Target, an ABM domain-containing protein from Actinomycetes: MTDNNLDDELCVWTYWVRLDREDEFRRLLAQHWPTLRRLGFVLDEEPMVLRSVEDPPVYVEIFTWASEGMRPAHNHPDVIPIWEGLKALVEVRDEGRSVPGMSFPFYRRIQLQEN

Starting binder, a nanobody (VHH): QVQLQESGGGLVQAGGSLRLSCAASGSTITIIFAGWYRQAPGKQRELVAHSITLSRIKYADSVKGRFTISRDNAKNTVYLQMNSLKPEDTAVYYCNADVSRDFFPLDEYWGQGTQVTVSS

Predicted structure:
Amino acid sequence: MTDNNLDDELCVWTYWVRLDREDEFRRLLAQHWPTLRRLGFVLDEEPMVLRSVEDPPVYVEIFTWASEGMRPAHNHPDVIPIWEGLKALVEVRDEGRSVPGMSFPFYRRIQLQEN
Amino acid sequence: QVQLQESGGGLVQAGGSLRLSCAASGSTITIIFAGWYRQAPGKQRELVAHSITLSRIKYADSVKGRFTISRDNAKNTVYLQMNSLKPEDTAVYYCNADVSRDFFPLDEYWGQGTQVTVSS
């Protein structure tokens, strides 16, 4: 695709999940993207979801917001309980980014030249 | 208690420029989304510019290329640079912000408004 696509910014949500709460976390995270998709807040491209190989567990969820989906998601009654639930299942480690135990950075896809 | 304090409004001749500021004050808060709306007498409040994501902004068609929103996170302040002003830009301009301690949930606040008057 051309680099005129303003929807190529990726969210890389990272979760430092509490010891022994992974089953509950996985069940709740499984609802997260499908809820956002049903509401039209994210692009129709399933997220990449990763778990660290080593303990203590770190999960990564990579997805793309639809152009005008991010702001209404922050106020949506179907989304807020999911986010509050995920927040309750994480813990502080040596990261200190967006909220205790979670991080929400954005990245832009770039193309590297092959010469 | 969160307060939005607007400044920078006033009277300006057509073709001129103004820079509006909106400072958020309060203990341990962060602006997540912010923007500007305006209301002319007898009209409904309308969007001027508002953040869509943390990096993208939606502008009303009537102001594209003339107005630019920006942010200074160190000062918890949002700006609206208004260039090439026209008499039809005359309105009360309102700052709108979604703020949070923890990134979510968001609390929405509005400024009291600042008058911009563009004389022909």

The site spans helical target residues such as M70, R71, H74, W83 and K87, strand residues such as E9 and F106, and nearby loops. The starting binder meets it with F33 of CDR1 and with CDR2 and CDR3. Numbering is sequential along each chain, not by an antibody scheme. All structures and binding outcomes are computational estimates, and none has been measured.

The first mutant combines S55V in CDR2 with F103W in CDR3. Binder S55 hydrogen-bonds to target E9, and binder F103 rests on target F104. Predicted binding is enhanced, and this mutant becomes the working design. V55 trades the hydrogen bond for packing on target F106. W103 reaches target W13, M70, H74, W83, S98, V99 and F104, with a backbone hydrogen bond to H74. The larger ring probably fills this mostly nonpolar pocket better, although this mutant cannot separate the two mutations.

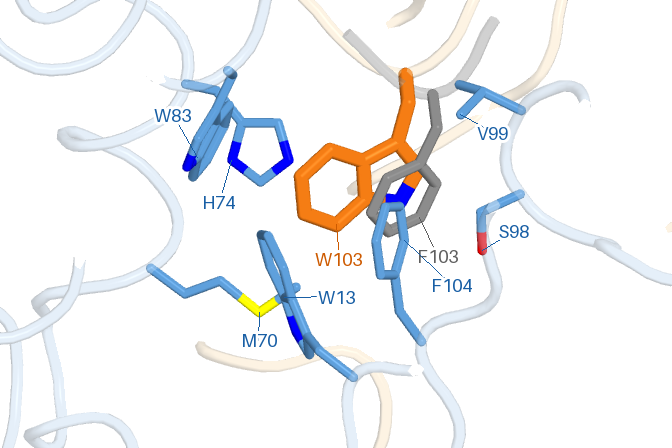
F103W (old side chain gray, new orange) among target W13, M70, H74, W83, S98, V99 and F104 (blue). Dashes in these pictures mark polar contacts in a single prediction; a bond that most other predictions lack is treated as absent in the text.

I52W replaces a CDR2 isoleucine that lies against target S67. Relative to the working design, it reduces modelled binding. W52 packs on target M70 and F106, but binder H50, L54 and W103 lose contact with target R71, F106 and W83, respectively. The bulky ring appears to win its contacts at the expense of existing ones.

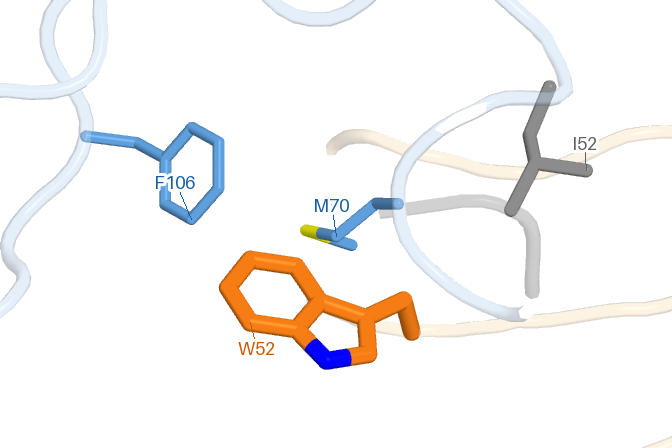
I52W with target M70 and F106, the old binder overlaid on the new pose.

Next is L106N in CDR3, where the leucine packs on target H74 and makes a backbone hydrogen bond to target N75. Predicted affinity worsens sharply. N106 keeps both interactions, and binder E108 gains a salt bridge to target R71, but binder H50 leaves R71 and binder L54 leaves target M70 and F106. Leucine's particular shape may help seat the binder, though the local contacts do not explain so large a loss.

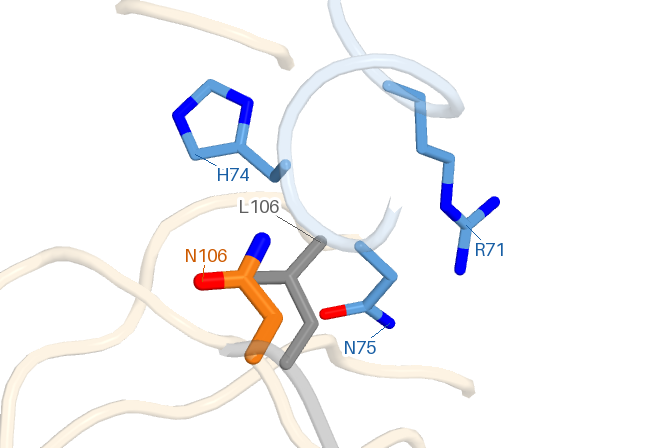
L106N beside target R71, H74 and N75.

I32W enlarges a CDR1 residue that only grazes target H74. It is expected to raise affinity and joins the working design. W32 packs on target V99, while binder W103 exchanges its contacts with target M70 and H74 for M102, and binder F104 picks up H74. The indole plausibly covers a nonpolar loop surface beyond the reach of isoleucine.

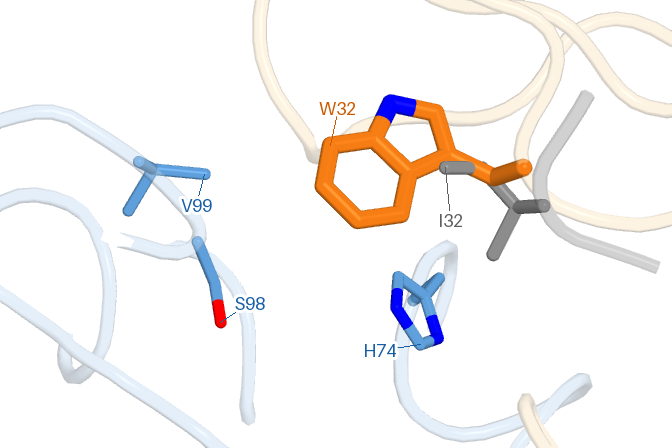
I32W with target H74, S98 and V99.

Here I52P is examined, at a residue that now lightly brushes target S67, M70 and R71. Predicted binding is diminished. P52 skims only M70, and binder T53 loses target F106, although binder W32 gains target F104. With tryptophan and proline both disfavored, isoleucine may serve mainly to hold CDR2 in shape.

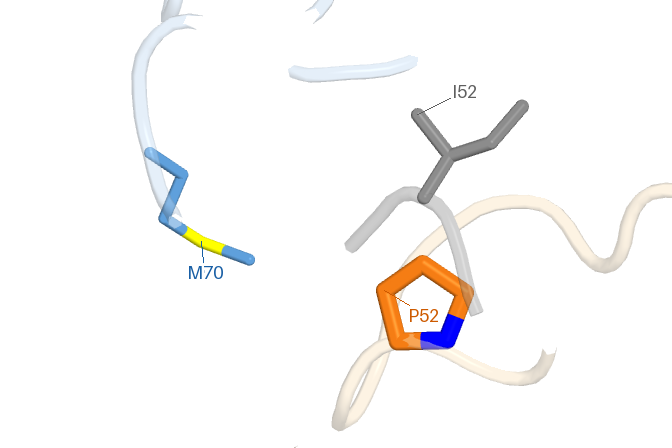
I52P near target M70, the old binder overlaid on the new pose.

D98E lengthens the CDR3 side chain that forms a salt bridge with target R71. Its computed effect is to weaken binding. The bridge survives, but binder W32, T53 and V55 lose target V99, M70 and F106, respectively. Accommodating the extra methylene may nudge the binder away from its nonpolar contacts.

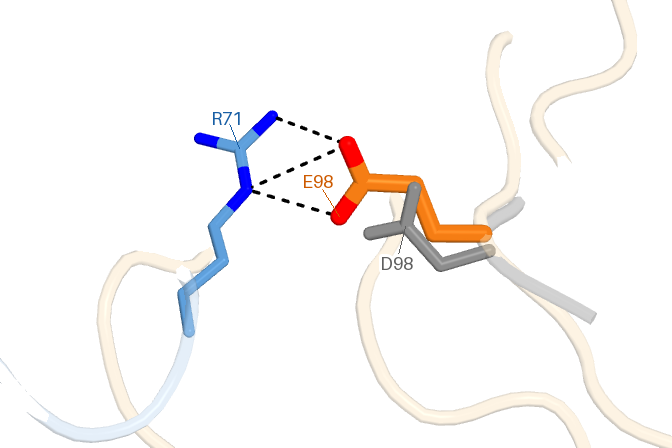
D98E opposite target R71.

The next mutant carries T30I, at a CDR1 position with no lasting target contact. Predicted affinity falls. I30 also makes no stable contact; binder W103 regains its backbone hydrogen bond to target H74, while binder F104 loses that histidine. These changes give no clear explanation, and any effect is presumably indirect.

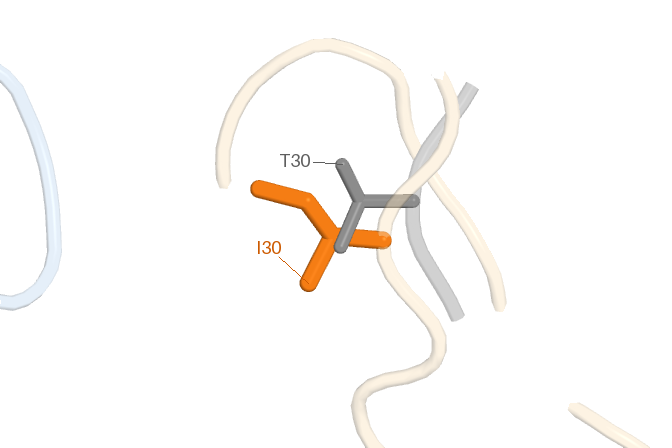
T30I, with no target residue close enough to be drawn.

F33I removes a CDR1 ring that lies across target M70, R71 and H74. It is expected to lower affinity greatly. I33 keeps M70 and R71 but not H74, and the pose shifts. Binder W32 moves from target V99 to H74, while binder L54 and V55 lose target M70 and F106, respectively. A flat ring spanning the three helical residues seems to set the binder's orientation.

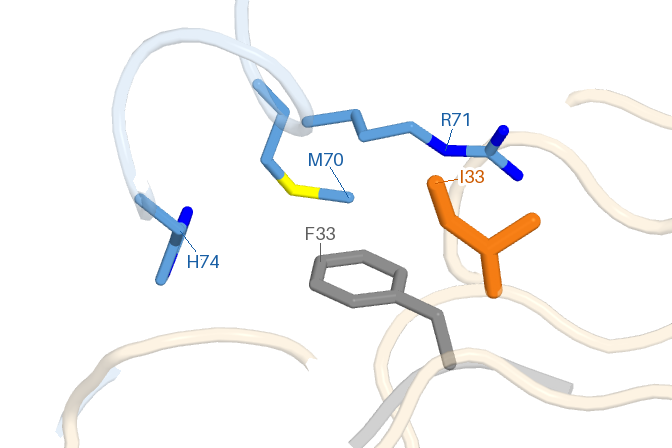
F33I against target M70, R71 and H74.

Here T30I is paired with L54I in CDR2. Binder T30 has no stable partner, whereas L54 packs on target M70 and F106. Modelled binding is diminished. I30 stays clear of the target and I54 keeps both partners, but binder T53 loses target F106, binder F104 loses target H74, and binder W32 swaps target V99 for target F104. Because T30I is unfavorable alone, the loss cannot be assigned to L54I.

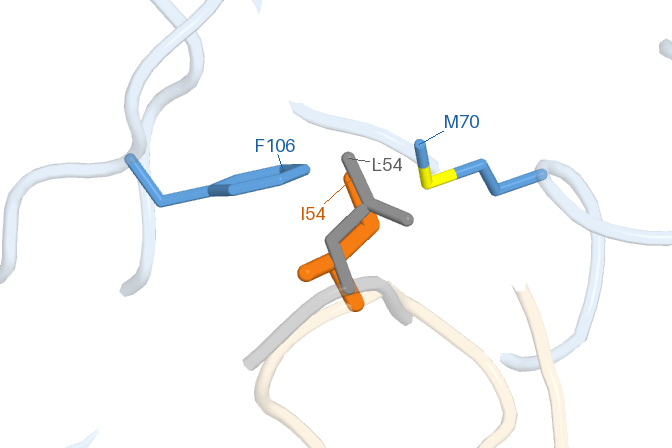
L54I with target M70 and F106.

D102N and W103F alter adjacent CDR3 residues. Binder D102 forms a salt bridge with target K87, and W103 sits among target W13, W83, V99, M102 and F104. The pair reduces predicted binding substantially. Neutral N102 only brushes K87 and V99, while F103 loses M102 and gains target H74. Binder W32, V55 and F104 each lose a contact too. The missing charge and the smaller ring could both contribute.

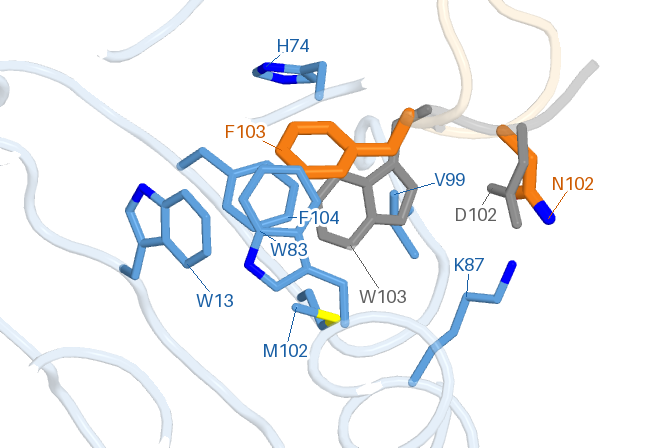
W103F and D102N with target W13, H74, W83, K87, V99, M102 and F104.

Another mutant combines D98E and D102N, at the aspartates that pair with target R71 and K87. Computed affinity worsens. E98 keeps its salt bridge and also packs on R71, whereas N102 holds K87 only through a backbone hydrogen bond. The pose shifts, binder W32 leaves target V99 for target M70, H74 and F104, and binder F33 loses H74. D98E is already unfavorable alone, so the cost of neutralizing D102 is unresolved.

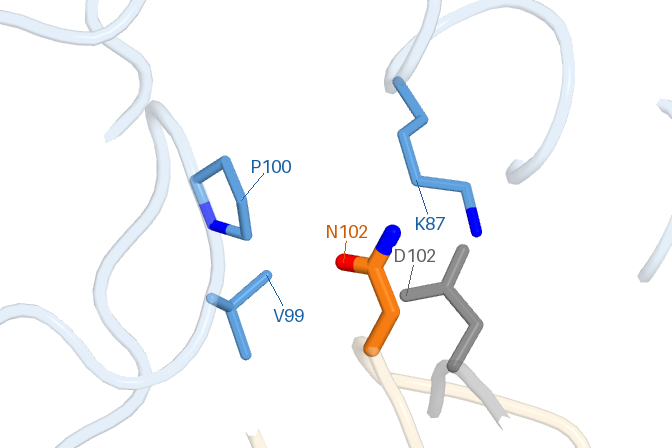
D102N near target K87, V99 and P100.

W103F alone shrinks the ring that contacts target W13, W83, V99, M102 and F104. It is expected to lower affinity sharply. F103 gains target H74 but loses V99 and M102, and binder F104 loses target H74 and I80. New contacts from binder R56, K58 and N96 do not compensate. The pocket seems to need the full indole, which suggests that F103W contributed to the first mutant's gain.

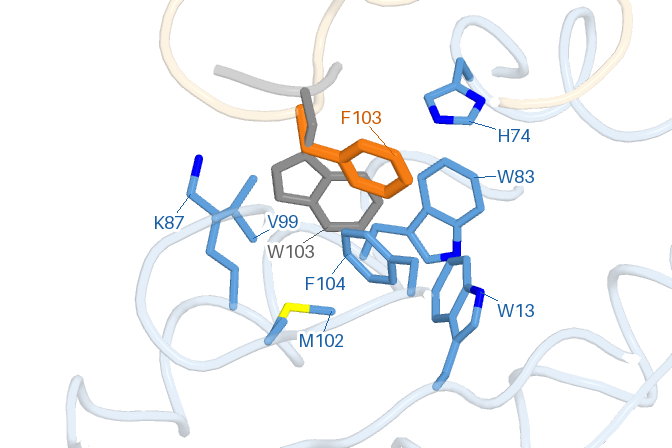
W103F among target W13, H74, W83, K87, V99, M102 and F104.

Here L54G is examined, deleting the side chain that packs on target M70 and F106. Predicted binding is diminished. G54 makes no persistent contact, and neighboring binder T53 also loses both residues, although binder I52 gains M70. Glycine probably leaves this hydrophobic patch poorly covered and may loosen CDR2.

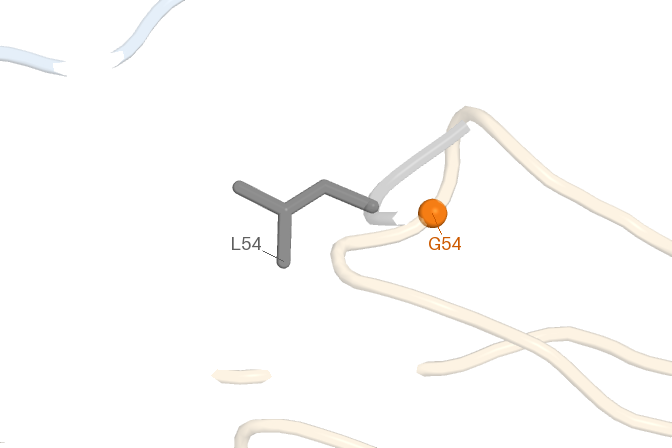
L54G, the old binder overlaid on the new pose, with no target residue close enough to be drawn.

H50E replaces a CDR2 histidine that packs on target R71. Relative to the working design, it reduces modelled binding. Despite its complementary charge, E50 does not settle on the arginine, and binder L54 and V55 lose target M70 and F106, respectively. With binder D98 already paired to R71, a ring to pack against may be more useful than another acid.

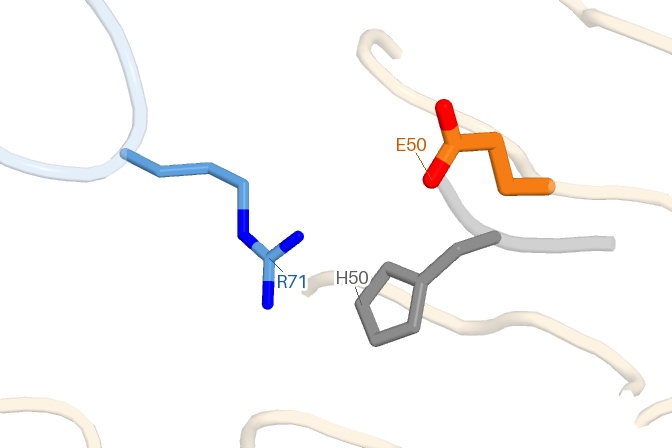
H50E near target R71.

L54I is now combined with D98E. Binder L54 covers target M70 and F106, and D98 pairs with target R71. Predicted affinity declines. Both replacements keep these interactions, and binder T53 gains target E9, but T53 and V55 lose target F106 and binder W32 loses target V99. The pattern resembles that of D98E alone, leaving the effect of L54I uncertain.

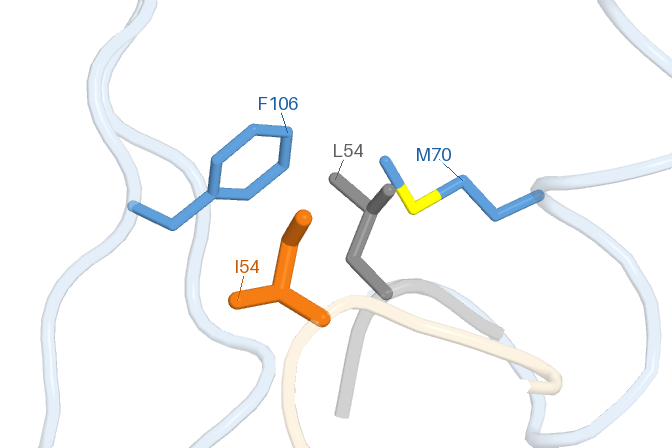
L54I with target M70 and F106, the old binder overlaid on the new pose.

L106I changes the branching of the CDR3 residue that packs on target H74 and makes a backbone hydrogen bond to target N75. It is expected to lower affinity greatly. Both interactions persist and binder V55 gains target E9, yet binder W32, F33 and T53 lose target V99, H74 and M70, respectively. Since isoleucine and asparagine both fare poorly, leucine's shape probably matters beyond its hydrophobicity.

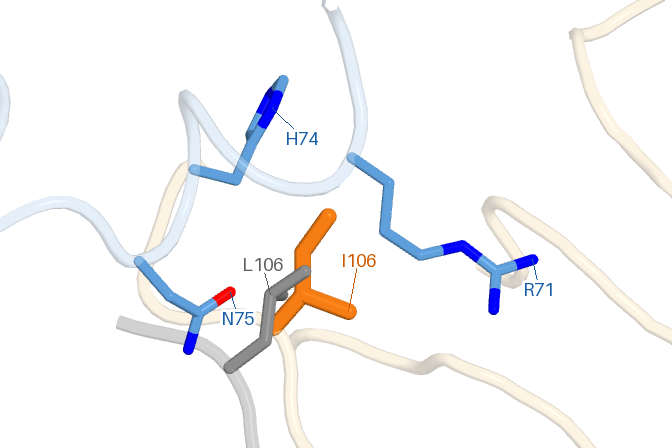
L106I beside target R71, H74 and N75.

The best design overall carries I32W, S55V and F103W. Its predicted binding is far better than that of the start, with moderate confidence in the modelled interface.

Final sequence: QVQLQESGGGLVQAGGSLRLSCAASGSTITIWFAGWYRQAPGKQRELVAHSITLVRIKYADSVKGRFTISRDNAKNTVYLQMNSLKPEDTAVYYCNADVSRDWFPLDEYWGQGTQVTVSS

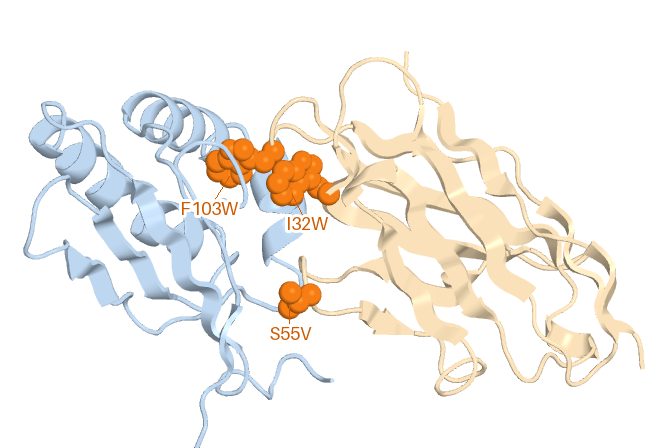
The final complex, with the target pale blue, the binder pale orange and the side chains that differ from the start as orange spheres.

For this target, the predictions favor broad aromatic and aliphatic packing flanked by salt bridges. Binder positions 103, 33 and 106 are the most sensitive. They call for tryptophan in the pocket around target W13 and W83, phenylalanine across target M70, R71 and H74, and leucine against H74. Binder W32 adds cover on target V99, and binder F104, never varied, lies along target H74, I80, W83, E84 and K87. In CDR2, T53, L54 and V55 cover the patch formed by target M70 and F106, while H50 packs on target R71.

The favored design pairs binder D98 with target R71, D102 with K87 and R56 with E9, although only position 98 is tested alone, where the shorter acid is preferred. The predictions argue against smaller side chains at binder positions 33 and 103, glycine at 54, tryptophan or proline at 52, glutamate at 50 or 98, isoleucine at 30, and asparagine or even isoleucine at 106.